The target was the plasmid maintenance system killer protein from Alphaproteobacteria.

Target sequence: MEIESITDKALRRFFETGNAKGLVGDVNRLRKMLAFIAAAGSLDELSVPPNYGLHPLTGDRSGIWSMTVTRNWRLTVSINDEGALTDLNLEDYHGA

Starting nanobody: QVQLVETGGGLVQPGGSLRLSCAASGFNFSVFRFGWARQVPGKGLEWVSYIRVRGSSGYQSSVKGRFTISRDNAKSTVYLQMNSLKPEDTAVYYCARYSINRTDLRSVGSLDYWGQGTQVTVSS

Modelled complex:
């Protein structure tokens, strides 16, 4: 899927250049996840790896999807009308 | 190292055709958007065309219908097919990669890595 925007500055630099300075979570897992996300043809393909835990958020965060990077870190993303991924972000998770 | 190398420029008569190639290396080609820009003698850079990850494209009005941008992910290459060339198309043509988070694909300000350019001269 096309990644159109990335909110987290360190994640954006890592995606654009491979430079992992300041990147939190697990760099090797993020590399594999980003490669998989970019190669996937649809949201349905993103749901296939069970350890990513892809699920929609609810309430105030409706329209946002979440994936598990580590125990404490999530990748979140929205999908626009053209099927591109927007506002890809790396979020600190505290049982929410 | 991110690297873009343009080839295929040259001298052509008005009404003629050229195909520019842009070979990319040092990054995952298939996940980025690309564009062509040109430097017209005595003027600034102007945006020419873009191609998105899935192949949808856009063109500056002065080249629409005459130029076709394409990409081949297997070869990590972007192309610009230029038909019905006019003297006003004379320029140095640059291939470039779009920055993530830049939504204005019709702006050269959205391009972050550039090739060294190839000269296209349209003259009788």
């Amino acid at each position: 899927m096309e990644i159109e925007s990335i909110t987290d500055k360190a994640l954006r630099r890592f995606f654009e250049t491979g430079n992992a300075k300041g990147l939190v979570g697990d760099v090797n897992r993020l590399r594999k996840m980003l490669a998989f996300i970019a190669a996937a043809g649809s949201l349905d393909e993103l749901s296939v790896p069970p350890n990513y835990g892809l699920h929609p958020l609810t309430g105030d965060r409706s329209g946002i999807w979440s994936m598990t990077v580590t125990r404490n870190w999530r990748l979140t993303v929205s999908i626009n009308d053209e099927g591109a991924l927007t506002d890809l972000n790396l979020e600190d998770y505290h049982g929410a | 190292q991110v690297q873009l190398v343009e080839t295929g420029g040259g001298l052509v008569q008005p009404g003629g055709s050229l195909r520019l190639s842009c070979a990319a290396s040092g990054f995952n080609f298939s996940v980025f958007r690309f564009g062509w820009a040109r430097q017209v003698p005595g003027k600034g850079l102007e945006w020419v065309s873009y191609i998105r990850v899935r192949g949808s494209s856009g063109y500056q009005s002065s080249v629409k219908g005459r130029f076709t941008i394409s990409r081949d992910n297997a070869k990590s290459t972007v192309y610009l097919q230029m038909n019905s060339l006019k003297p006003e198309d004379t320029a140095v043509y640059y291939c470039a990669r779009y920055s993530i988070n830049r939504t204005d694909l019709r702006s050269v300000g959205s391009l972050d890595y550039w090739g060294q350019g190839t000269q296209v001269t349209v003259s009788s």

All structures and binding effects here were predicted by computation, and none was measured.

Due to R33D, the predicted interaction was severely undermined. Arg33 in the binder's CDR1 had rested against target Glu2, and the mutant could not be placed reliably. Aspartate probably set one negative charge against another. The starting design remained the template, the best design so far.

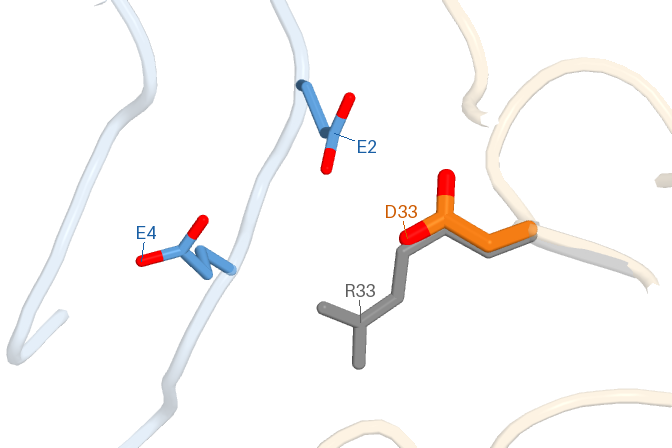
R33D laid onto the earlier pose near target Glu2 and Glu4, with the old side chain gray, the new one orange and target residues blue. In every panel, a dashed line is a polar contact in that particular model; the text counts only contacts that most of the models share.

When I100L was engineered into the binder, it became a tighter predicted partner and the new template. This CDR3 residue kept its contacts with target Ser5, Ile6, Arg12, Phe15 and Glu16, added Ile3 and Glu4, and gained a backbone hydrogen bond with Ile6. Leucine branches farther from the backbone, which may have eased the fit in this setting, although binder Asn101 and Val31 lost contacts.

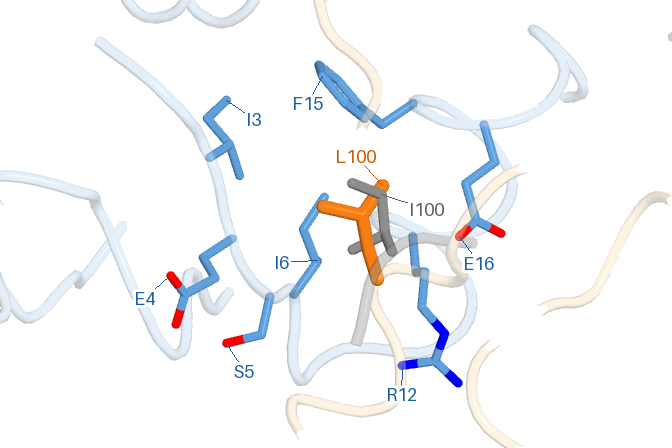
I100L among target Ile3, Glu4, Ile6, Arg12 and Phe15.

N28L probably left the binder holding far less tightly, according to the prediction. Binder Asn28 had lacked a steady partner, whereas leucine reached target Arg31 and Leu34. However, the pose shifted, and binder Arg33 and Arg52 lost their bonds to target Glu4, which may have outweighed the new packing.

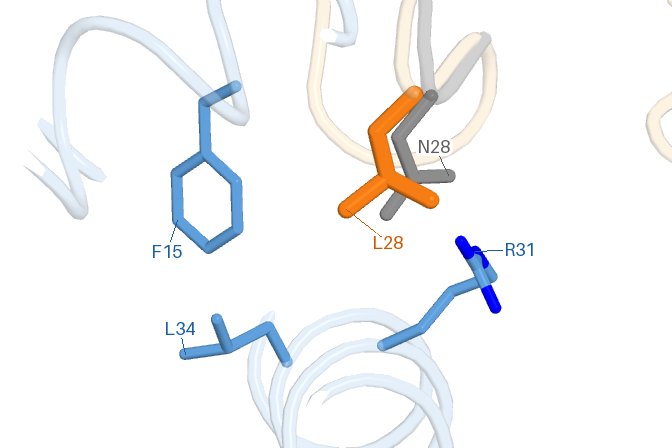
N28L near target Phe15, Arg31 and Leu34, with the old binder laid onto the new pose.

Evaluating L100N+N101D+T103V suggested poorer predicted binding. Binder Asn100 still hydrogen-bonded to target Ile6 and Glu16 but gave up most of leucine's packing, including that against Phe15. Binder Arg33 also let go of target Glu2. Lost nonpolar contact was a plausible cause, though no replacement was tested alone.

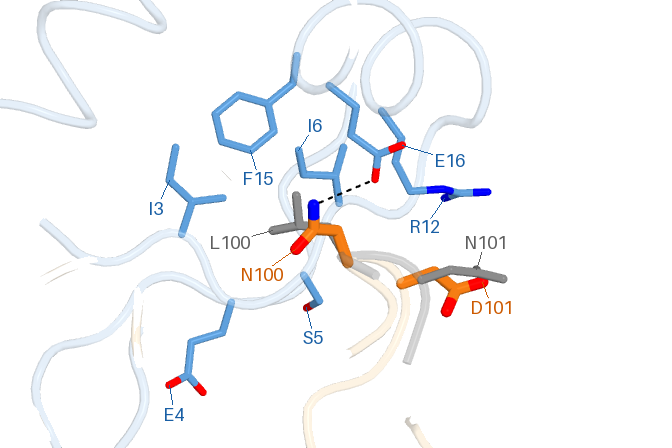
L100N+N101D beside target Ile6, Arg12, Phe15 and Glu16.

The binder bearing R33K+R52G+N101E was predicted to engage far less tightly than the template, and had no dependable pose. Binder Arg33 had formed a salt bridge with target Glu2, and binder Arg52 with target Glu2, Glu4 and Glu82. Glycine cannot form such bridges and lysine offers fewer hydrogen bonds, so the hold on this acidic patch probably suffered.

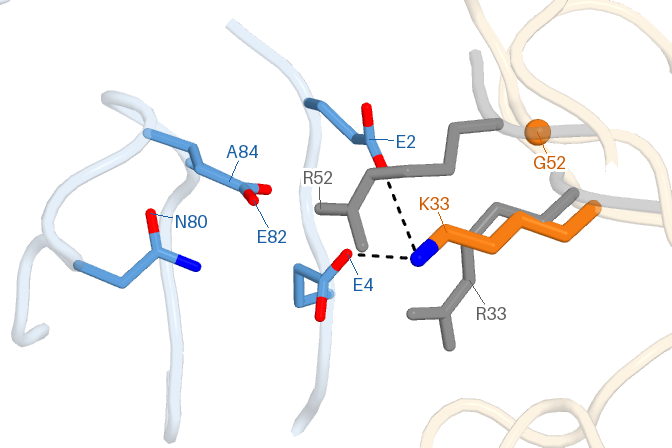
R33K+R52G near target Glu2, Glu4 and Glu82.

With F32W+R52H+R97Y, computed binding went down sharply, leaving the pose uncertain. Binder Phe32 had lain against target Phe15 and Glu16, and binder Arg97 had hydrogen-bonded to the latter's backbone. Bulkier rings may have disturbed both contacts, while the mostly neutral histidine was unlikely to preserve the salt bridges of binder Arg52.

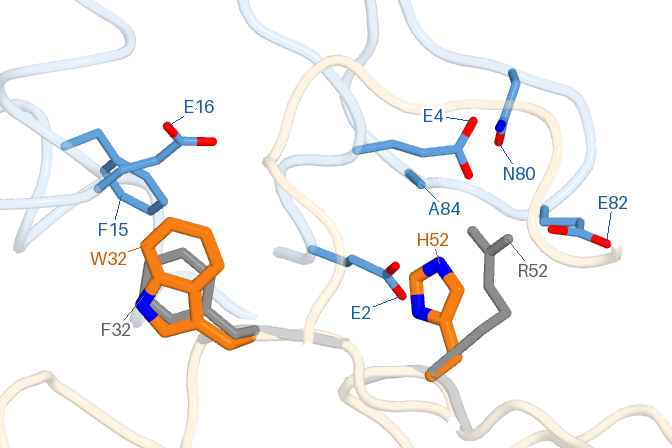
R52H+F32W laid onto the earlier pose near target Glu2, Glu4, Phe15 and Glu16.

Due to R52N+R97H+S99N, the modelled interaction was greatly weakened, and no trustworthy pose emerged. Binder Ser99 had only grazed target Glu16. The same two arginines were again removed, so lost positive charge and reach offered a likely explanation.

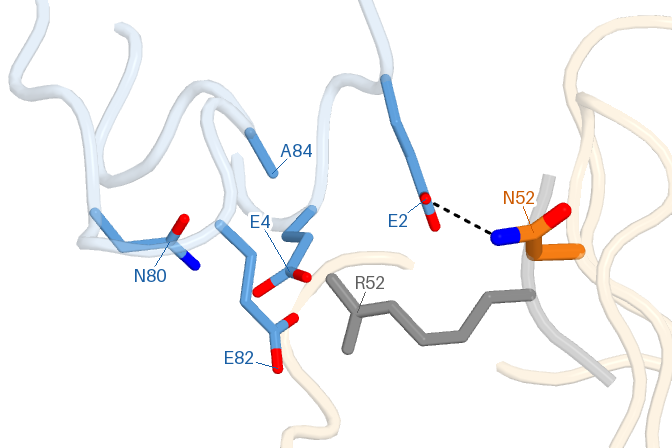
R52N near target Glu2, Glu4 and Glu82.

With R33E+S99A+L100H built in, the binder became a much looser predicted partner with no settled placement. Glutamate at binder position 33 would have faced target Glu2 and Glu4, echoing R33D. Histidine may also have fitted poorly where binder Leu100 had met target Ile3, Ile6 and Phe15.

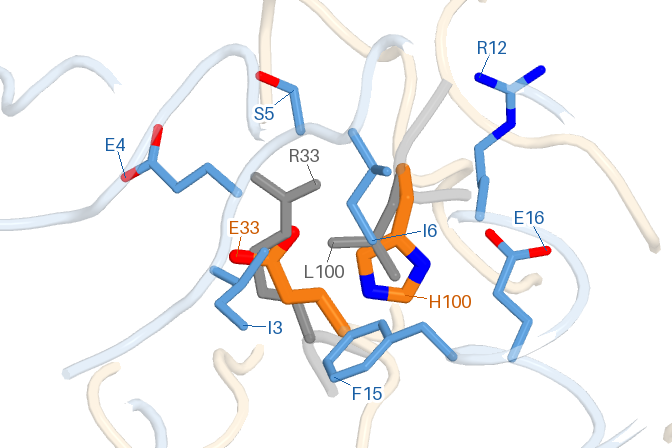
L100H+R33E with target Ile3, Glu4, Ile6 and Phe15.

N101E+D104R+R106G probably left the binder less tightly bound, as modelled. Binder Glu101 gained a salt bridge with target Arg12, while binder positions 104 and 106 made no steady contact before or after. The bridge apparently did not offset losses elsewhere: binder Phe32 left target Phe15, and binder Leu100 left target Ile3 and Ser5.

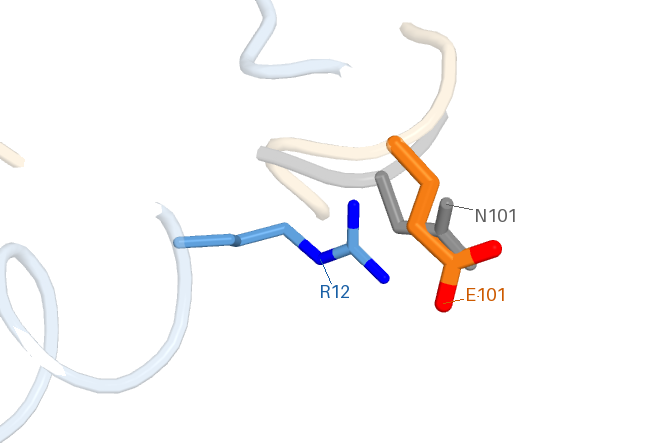
N101E beside target Arg12.

Assessing S99F suggested far poorer predicted binding, without a reliable pose. The binder's serine had merely brushed target Glu16, so lost contacts did not explain the result. The large ring may have crowded the interface or distorted CDR3.

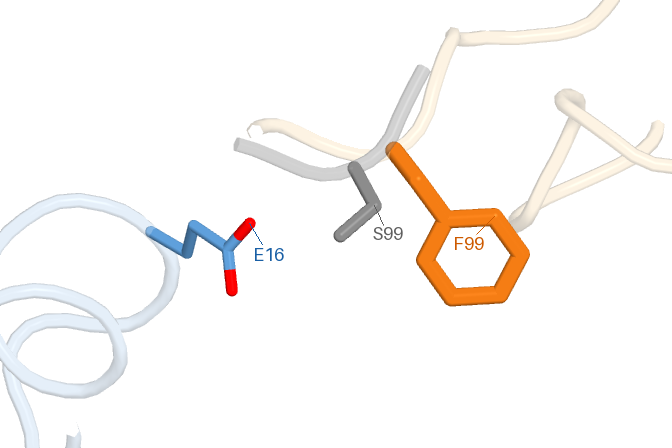
S99F beside target Glu16.

The mutant bearing R52Y+S99D+L100I was expected to engage much less tightly than the template, and its placement was unresolved. It restored the starting isoleucine, removed the salt bridges of binder Arg52 and introduced an acid near target Glu16. Either charge change could have contributed.

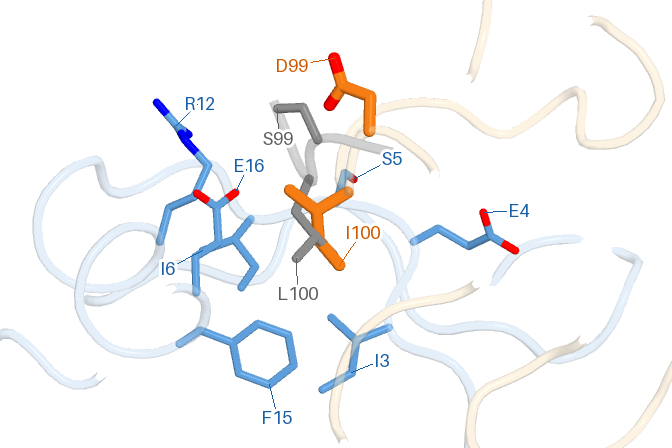
L100I+S99D near target Ile6, Arg12, Phe15 and Glu16.

With N28L+S30V+N101E, predicted binding went up greatly, and this mutant became the template. In a shifted pose, two previously unengaged CDR1 positions met the target: binder Leu28 packed against target Phe15 and Leu34 and formed a backbone hydrogen bond with Phe15, while binder Val30 touched target Ala35. Binder Glu101 only skimmed target Glu4, whose salt bridge passed from binder Arg52 to Arg33. Since N28L alone had fared badly, the leucine's value seemed to depend on its companions.

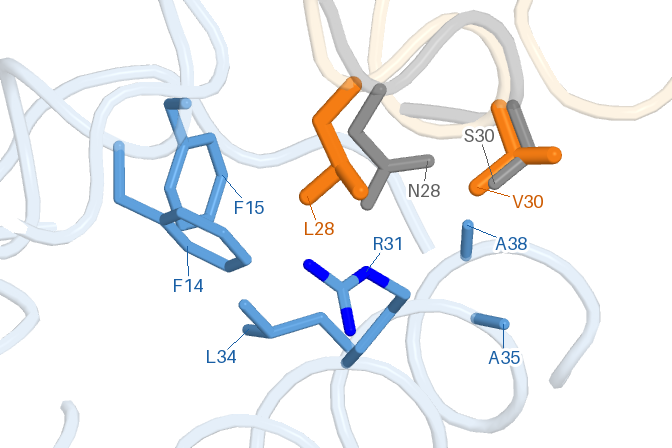
N28L+S30V near target Phe15, Leu34 and Ala35, with the old binder laid onto the new pose.

Due to V30L, the computed interaction was badly undermined, and no convincing pose remained. Binder Val30 had sat against target Ala35, on a helix, where there was probably too little room for a longer side chain.

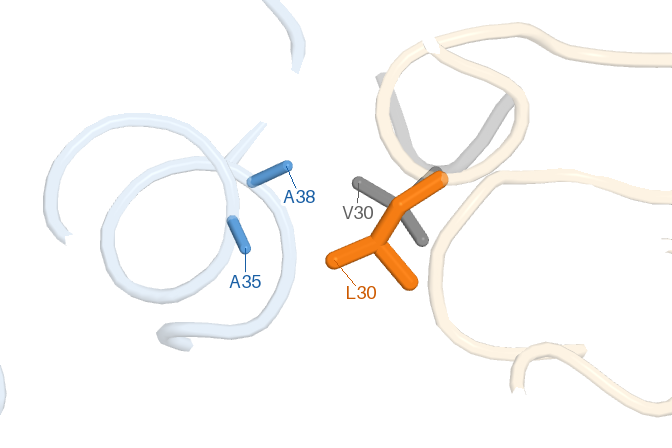
V30L beside target Ala35 and Ala38.

Once L100I+E101D+R102K was introduced, the binder became a tighter predicted partner and was carried forward as the template. Binder Asp101 formed a salt bridge with target Arg12, which the preceding glutamate had lacked. Binder Ile100 touched target Glu4 and Phe15, where leucine had touched Glu4 and Ile6, and binder position 102 stayed unengaged. The bridge may have helped, but its effect was not isolated.

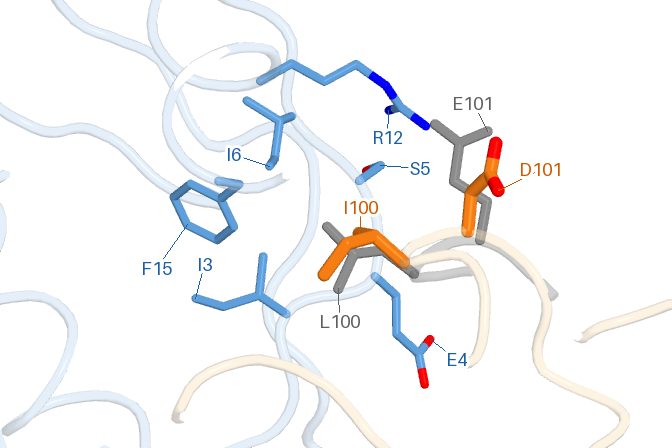
L100I+E101D near target Glu4, Ile6, Arg12 and Phe15.

F27H+L28I+R52H probably left the binder much more weakly bound, in a prediction that yielded no clear pose. Binder Phe27 had covered target Glu16 and Thr17, binder Leu28 had met target Phe15 and Leu34, and binder Arg52 had paired with target Glu2. Packing and charge pairing may have suffered together.

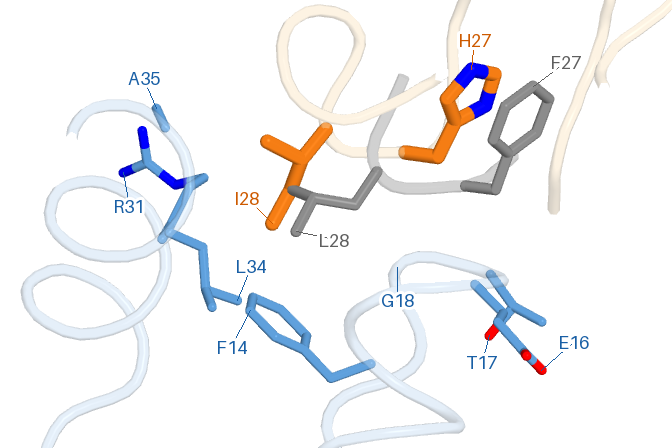
L28I+F27H near target Glu16, Thr17 and Leu34.

Evaluating R54W+I100Y+T103Y suggested much poorer predicted binding, with no credible placement. Binder Arg54 had lain along target Ala39, Ala40 and Gly41, hydrogen-bonding to the Ala39 backbone, while binder Ile100 and Thr103 had both touched target Glu4. Three large aromatic side chains were perhaps more than these sites could accommodate.

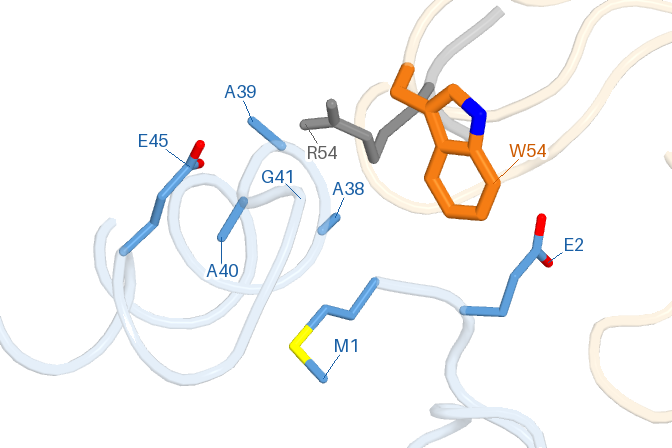
R54W near target Ala38, Ala39, Ala40 and Gly41.

The best design overall carried N28L+S30V+N101D+R102K, with position 100 back at isoleucine, and was predicted to bind far better than the start, with a confidently modelled interface.

Final sequence: QVQLVETGGGLVQPGGSLRLSCAASGFLFVVFRFGWARQVPGKGLEWVSYIRVRGSSGYQSSVKGRFTISRDNAKSTVYLQMNSLKPEDTAVYYCARYSIDKTDLRSVGSLDYWGQGTQVTVSS

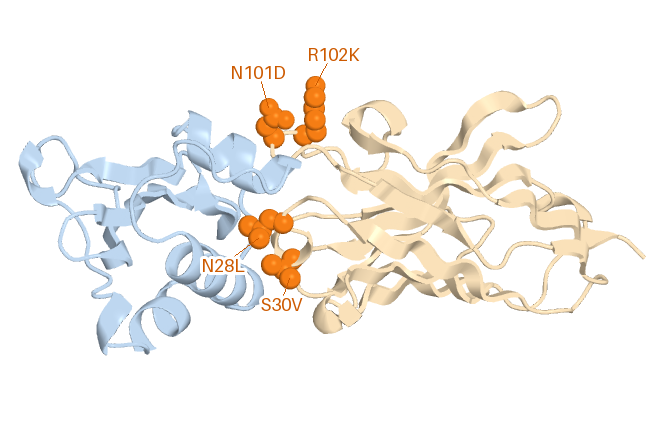
The final complex, with the target pale blue, the binder pale orange and side chains differing from the start as orange spheres.

Overall, the predictions favored arginines at binder positions 33 and 52, facing target Glu2 and Glu4. They also favored a nonpolar CDR1 surface, with binder Leu28, Val31 and Phe32 around target Phe15 and Leu34, binder Phe27 against target Glu16 and Thr17, and a compact valine at position 30 against target Ala35. Leucine at 28 was favored only in combination. In CDR3, position 100 suited leucine or isoleucine, depending on context. The best design also paired binder Asp101 with target Arg12 and kept binder Arg54 and Arg97 hydrogen-bonded to the target backbone.

The predictions disfavored an acid at binder position 33, leucine at 30 and phenylalanine at 99, each tested alone. Removing Arg52, or placing a polar or aromatic residue at 100, also always accompanied poorer predicted binding, although those replacements were only tried alongside others.